# Mutations at the interface between a minibinder and a GNAT acetyltransferase

The target is a GNAT-family acetyltransferase from Bacteroidales: METERILLRYWEESDAEALFKYASDPDVGPRAGWPTHKSVEESREIIRTFFHNETTWAIVLKETGEAIGCIGYYTHETSNIPIGENDCEVGYWVGKPYWNKGICTEALKLMLDYCIQVKHFENIWADHFIGNPASGRVMEKCGFADTGMLNKCSQLVDGDKDMVKVFKYKG

The starting binder has 65 residues: MSDREIKRIAKRLIERIEREEPNPDALSIVSELSEVVKSSDDPELQRALAALKKRYFRYAAGLDQ

Folding the sequences together gives this model.
């Protein structure tokens, strides 16, 4: 899956240095409920243990060959949203230097095409923490609509920051 | 390492991860569990590992935003 400037591919352990560079930024992970990575070796273990699956892709900048973010989907079994058995919840993040450059929009459009044309999911959902309205704008640009639902995402984050806004793909 | 010893170590790691919700050491414990059971063909252990990987994925810089 690719555009002129990005490629979506499975993660490789050789991406560990790039993953650490972006996932160690305190402005990225903690806003989304996951802790910063503490070393390249931790990032490599995370790729090996958690990212080696069929639902998780690296967002790769074609100009440099560098992994700059992550995109994929949760299924009925793994989503925080109570979705149907043939539904998915898409999610994504990019490293801070790549914010506000349309990269998330490009990546999300590629993932939507994959979810529709290859996986044939019946409904496609997304959410974002209420403190991250920029993600909602990306979702709307890609054809998602705000459902008006809030959900509690009780990960490593407690309190009001645990709430997510739920969006549904309309086309 | 024997199949019985693998099972004992794996059960201890699972018990450690379940003592807190969420467990602040979960990522390292799941990684250790993955290494301990990687050569095991015990389907119960492989299912438990798979479930823990799915449960803790989002803490590992997964897909949340």

The binder's second and third helices meet a target surface formed by Ile46, Thr49, Phe50 and Tyr74, with Gln155 and Leu156 nearby. Its C-terminal tail lies along the target strands carrying Gly72, Tyr92 and Asp127. All structures here are computed, and each binding outcome is a prediction drawn from the modelled interface, not a measurement.

## 1. Phe57Leu + Gln65Arg

Binder Phe57 packs against target Phe50, Phe51, Thr56 and Tyr74, while Gln65 hydrogen-bonds to the backbone of target Tyr92, Asp127 and Phe129. With Phe57Leu + Gln65Arg, the predicted affinity falls. Leucine keeps the aromatic partners, but arginine only grazes its surroundings. The lost hydrogen bonds may be responsible, although the two mutations are not separated.

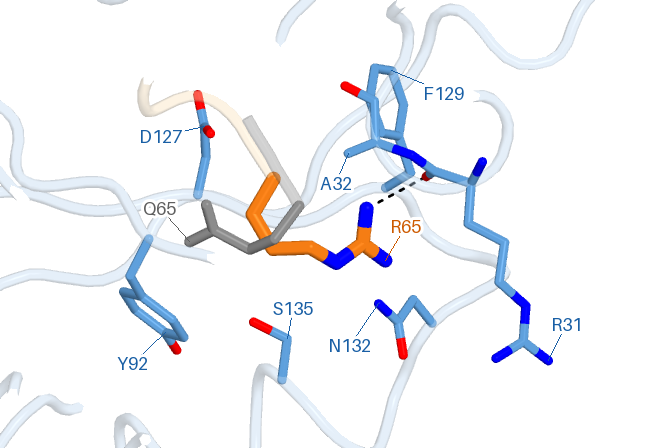
Gln65Arg near target Tyr92, Asp127 and Phe129, with the old side chain gray, the new one orange and target residues blue. Only one of the repeated predictions is pictured each time, with dashes for its possible hydrogen bonds; the discussion ignores those that don't recur across predictions.

## 2. Tyr56Leu

Binder Tyr56 rests on target Phe50. Under Tyr56Leu, the computed affinity moves sharply downward. Leucine still touches Phe50, but binder Lys53 leaves target Thr49, and binder Asp64 ends up near the like charges of target Glu89 and Asp127. The ring may help seat the third helix and tail.

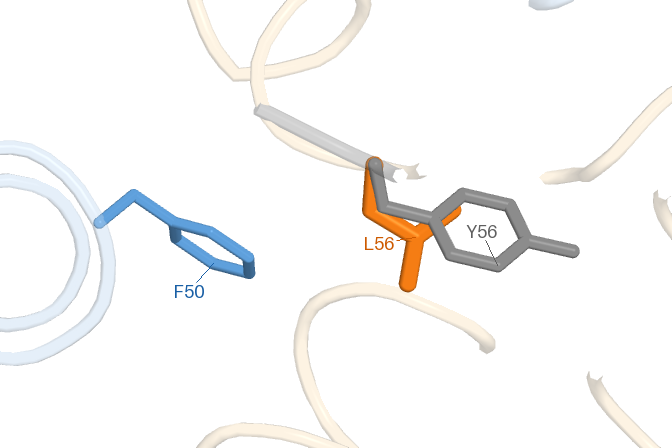
Tyr56Leu beside target Phe50.

## 3. Tyr59Val

Binder Tyr59 packs against target Gln155 and Leu156 and hydrogen-bonds to the Gln155 backbone. The thing to know about Tyr59Val is that it weakens the modelled interaction. Valine retains only Leu156, probably because it lacks both the reach and the hydroxyl of tyrosine.

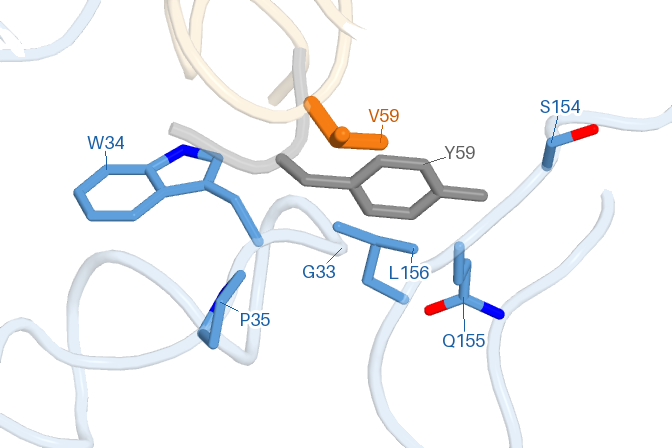
Tyr59Val with target Pro35, Ser154, Gln155 and Leu156.

## 4. Ser34His

Binder Ser34 only brushes target Thr49. Applied to this binder, Ser34His is predicted to be roughly neutral, and it is not kept. Histidine packs against target Arg48 and Thr49, but extra contact at this edge apparently adds little.

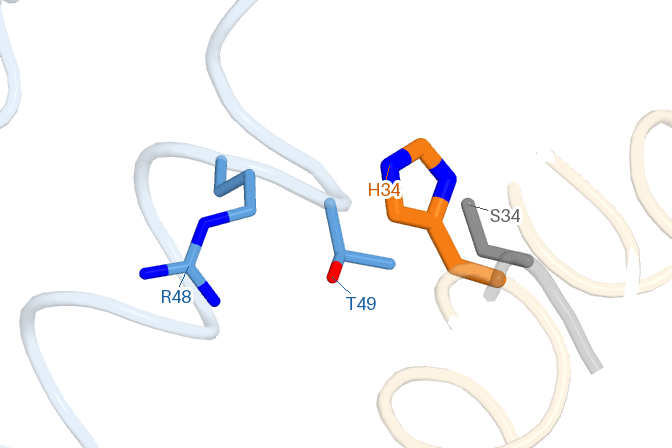
Ser34His beside target Arg48 and Thr49.

## 5. Ser31Asn + Arg58Met

Binder Ser31 hydrogen-bonds to target Thr49. Binder Arg58 lies against target Tyr74 and Asn80 and bonds to the Thr78 backbone. With Ser31Asn + Arg58Met, the expected affinity drops steeply. No reliable bound arrangement emerges. Methionine lacks arginine's charge and hydrogen-bond donors, a plausible cost, but asparagine may contribute too.

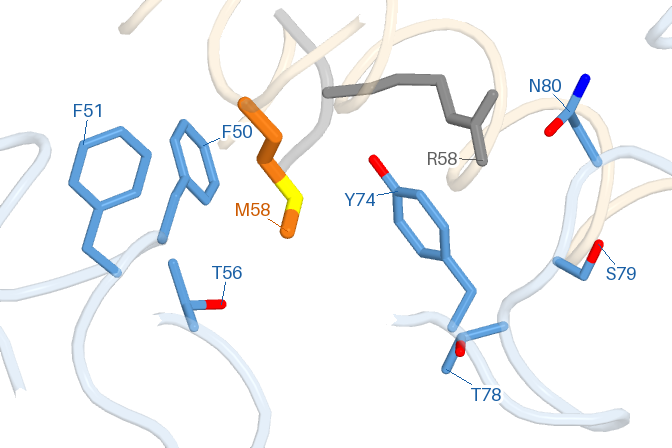
Arg58Met near target Tyr74, Thr78 and Asn80.

## 6. Leu52Trp + Tyr59Lys + Leu63Phe

Binder Leu52 has no steady target partner, Tyr59 meets target Gln155 and Leu156, and Leu63 lies on the target strands at Cys70 to Tyr74 and Gly91. Under these mutations, the predicted affinity moves far downward. The binder's placement becomes uncertain, so contacts cannot show which mutation is responsible.

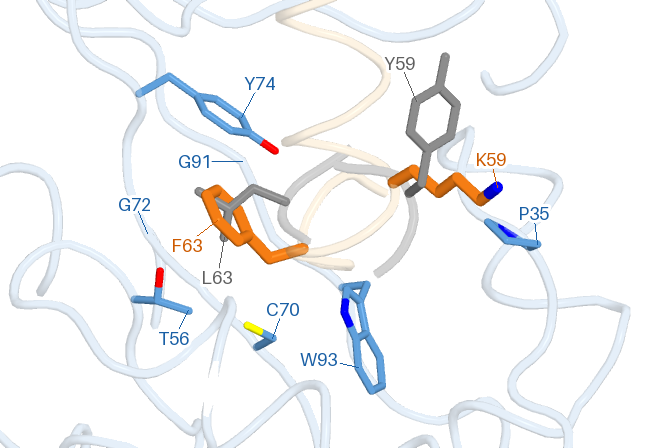
Leu63Phe and Tyr59Lys with target Pro35, Gly72, Tyr74 and Trp93.

## 7. Phe57Leu + Leu63Pro + Asp64Ser

Binder Phe57 sits among target Phe50, Phe51 and Tyr74, and Leu63 covers the strands around target Gly72. Binder Asp64 touches target Ala32 and hydrogen-bonds to Tyr74. Together, these mutations strengthen the predicted interaction, and this becomes the best design so far.

Leu57 keeps target Phe50 and Tyr74. The tail rearranges, with Pro63 against target Ala32, Asp127, Phe129 and Cys153, and Ser64 bonding to the backbone of Val90 and Asp127. Proline may stiffen the tail, and serine removes a negative charge from an acidic neighbourhood, but no mutation can be credited alone.

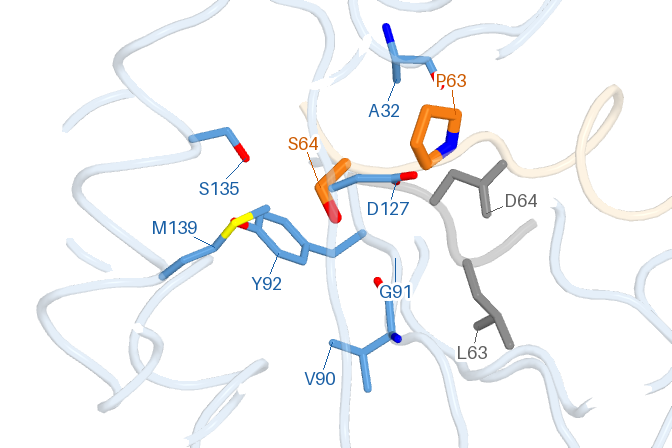
Leu63Pro and Asp64Ser near target Ala32, Val90, Tyr92 and Asp127, with the old binder laid onto the new pose.

## 8. Asn23Gln

Binder Asn23, in the loop before the second helix, makes only glancing contact with target Leu156. Asn23Gln is predicted to be strongly detrimental to binding. The model finds no dependable pose, which so faint a contact does not explain. Asparagine often caps the start of a helix, so the cost may lie within the binder.

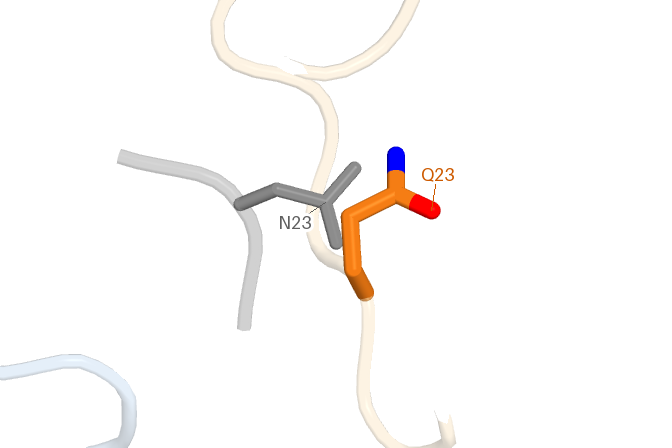
Asn23Gln laid onto the earlier design's pose, with no target residue close enough to draw.

## 9. Leu27Phe

In the best design so far, binder Leu27 packs against target Pro35, Ile46, Phe50 and Leu156. With Leu27Phe, the computed affinity falls. The ring has the same partners, while binder Ser31 loses its hydrogen bond to target Thr49. The added bulk may nudge the second helix out of position.

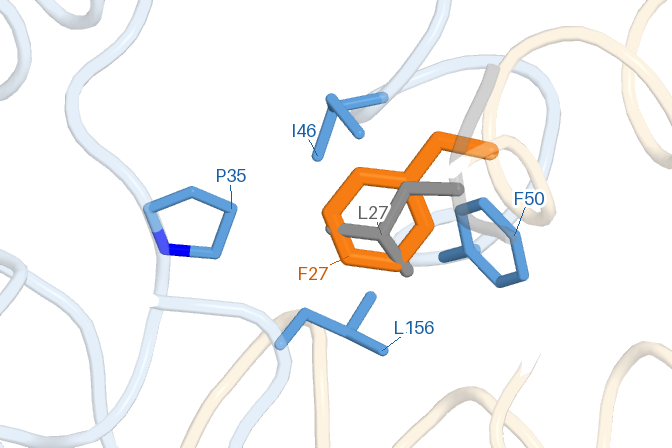
Leu27Phe among target Pro35, Ile46, Phe50 and Leu156.

## 10. Tyr59Met

Binder Tyr59 now lies along target Ser154, Gln155 and Leu156. Under Tyr59Met, the predicted affinity moves steeply downward. The complex no longer settles into a trustworthy arrangement. Together with the valine result, this suggests that a greasy side chain cannot replace tyrosine's flat ring and polar tip.

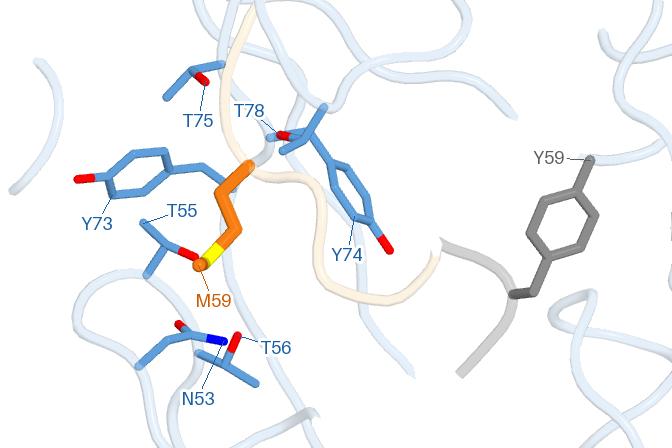
Tyr59Met laid onto the earlier design's pose, near target Thr56, Tyr73 and Tyr74.

## 11. Leu27Trp

Binder Leu27 occupies the hydrophobic patch around target Ile46 and Phe50. Leu27Trp weakens the modelled interaction. Tryptophan reaches further, to target Trp34, His37 and Glu42, but binder Glu35 loses a salt bridge to target Arg48, and binder Gln65 loses hydrogen bonds to target Val94 and Trp99. As with phenylalanine, a large ring seems to disturb contacts elsewhere.

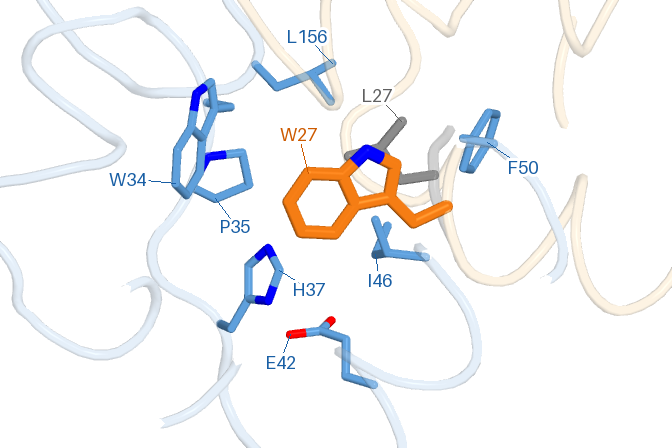
Leu27Trp with target Trp34, His37, Glu42, Ile46 and Phe50.

## 12. Leu57Gln

Binder Leu57 packs against target Phe50 and Tyr74. Applied to this binder, Leu57Gln is predicted to be detrimental. Glutamine keeps Tyr74 but loses Phe50, and the tail gives up contacts with target Ala32, Val94 and Trp99. A polar amide probably suits this aromatic patch less well than leucine or phenylalanine.

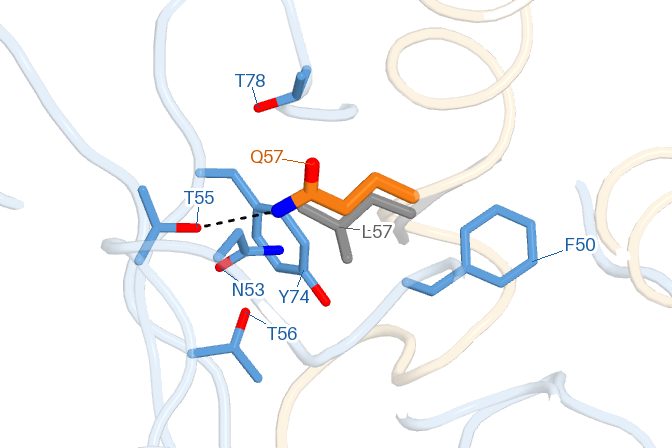
Leu57Gln near target Phe50, Thr56 and Tyr74.

## 13. Ala61Gly

Binder Ala61, just past the third helix, makes a backbone hydrogen bond to target Trp34. With Ala61Gly, the predicted affinity rises, and the mutation is carried forward. The backbone now bonds to target Trp93. Binder Leu57 reaches target Phe51 and binder Arg58 gains hydrogen bonds to target Tyr74 and Thr78, although binder Leu27 loses some packing. Glycine's backbone freedom probably lets the chain turn more closely against the target.

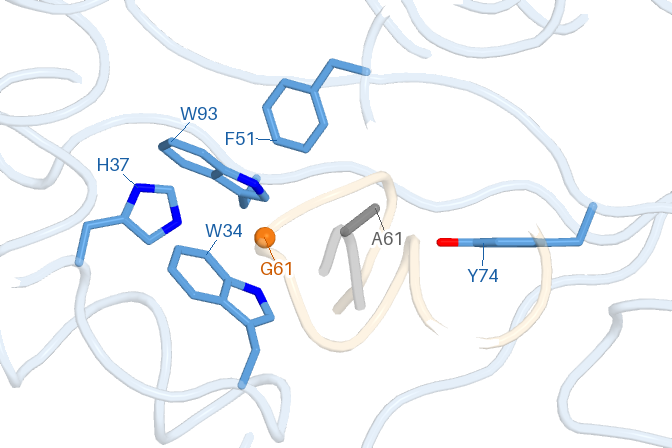
Ala61Gly with target Trp34, His37 and Trp93.

## 14. Ala60Ile + Pro63Val + Ser64Asp

Binder Ala60 touches target Ile46 and Phe50, with a backbone bond to His37. In the glycine-containing design, Pro63 lies on target Thr56, Cys70 to Gly72, Tyr74 and Gly91, while Ser64 hydrogen-bonds to Trp34 and Tyr92. Under these mutations, the expected affinity moves far downward.

Isoleucine keeps alanine's partners, but valine loses target Thr56, Cys70 and Ile71, and aspartate loses serine's hydrogen bonds. The looser tail is a likely cause, though individual effects remain unresolved.

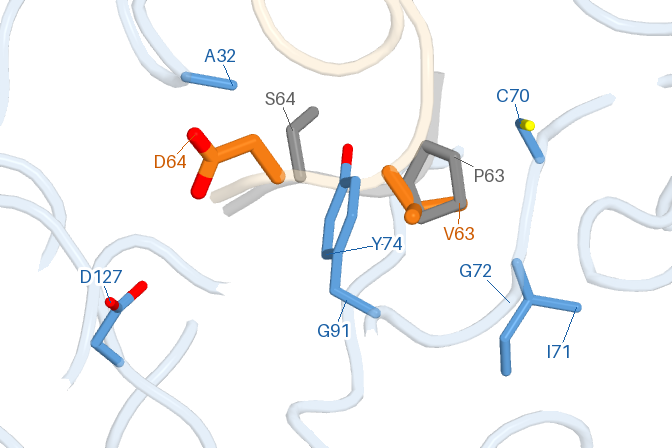
Pro63Val and Ser64Asp near target Ala32, Cys70, Gly72, Tyr74 and Asp127.

## 15. Leu27Ile + Ser31Ile

Binder Leu27 now packs only against target Phe50, and Ser31 hydrogen-bonds to target Glu45. Leu27Ile + Ser31Ile strengthens the computed interaction, giving a new best design so far. Ile27 touches target Ile46 as well as Phe50, and Ile31 packs against Glu45 and Thr49. Compact branched side chains seem to fit this target helix well enough to offset the lost hydrogen bond, but the gain belongs to the pair.

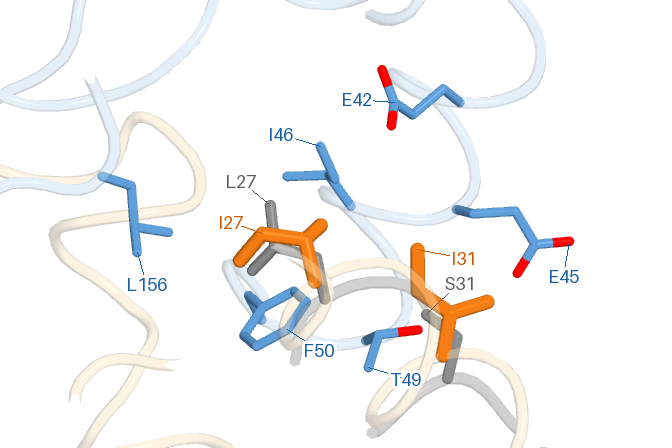
Ser31Ile and Leu27Ile with target Glu45, Ile46, Thr49 and Phe50.

## 16. Tyr59Leu

Binder Tyr59 packs along target Ser154 to Leu156 and hydrogen-bonds to the Ser154 backbone. Tyr59Leu is predicted to be severely detrimental to binding. The binder shifts, and leucine lands on target Cys70, Tyr74 and Gly91, away from tyrosine's site. Tyrosine therefore appears to hold the binder in register.

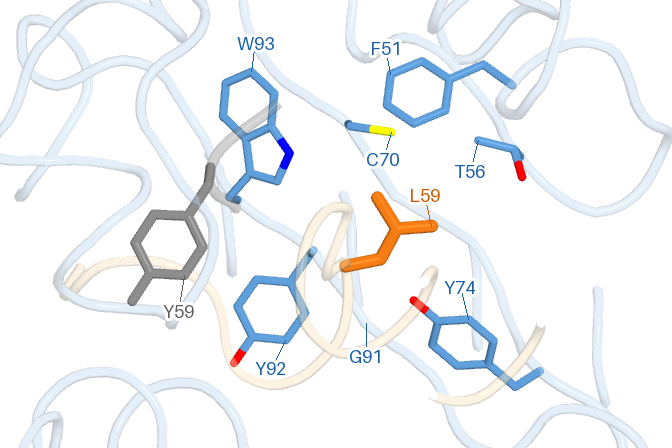
Tyr59Leu near target Cys70, Tyr74 and Gly91, with the old binder laid onto the new pose.

## The best design and what the target favors

Design 15 is the best overall, carrying Leu27Ile + Ser31Ile + Phe57Leu + Ala61Gly + Leu63Pro + Asp64Ser. Its interface is modelled with confidence, and it is predicted to bind far better than the starting binder.

Its sequence is: MSDREIKRIAKRLIERIEREEPNPDAISIVIELSEVVKSSDDPELQRALAALKKRYLRYAGGPSQ

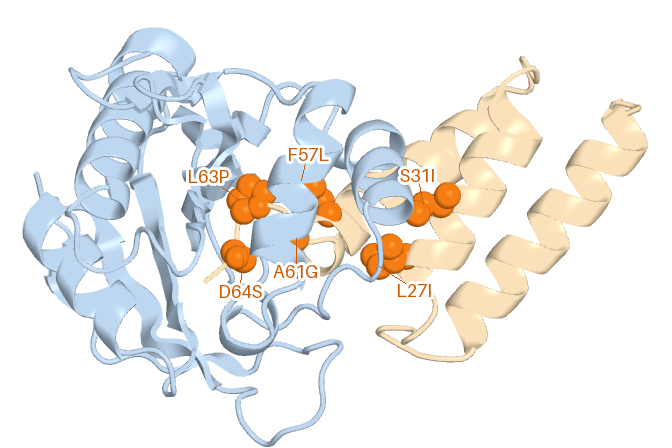
The whole final complex, with the target pale blue, the binder pale orange and side chains that differ from the start as orange spheres.

The predictions favor hydrophobic cover for the target surface around Ile46, Thr49, Phe50 and Tyr74, supplied by binder Ile27, Ile31 and Leu57. They also favor keeping binder Asn23, Tyr56 and especially Tyr59, whose ring and hydroxyl suit the target's Ser154 to Leu156 loop. Binder Arg58 offers hydrogen bonds and a salt bridge to target Glu89, though it is never tested alone.

In the tail, the predictions favor glycine at 61 and, on evidence from combined mutations, proline at 63 and small uncharged serine at 64. Binder Gln65 supplies hydrogen bonds to target Asn80, Glu89 and Asp127. They disfavor large rings at 27, a polar amide at 57, aliphatic replacements for either tyrosine and, more tentatively, negative charge at 64.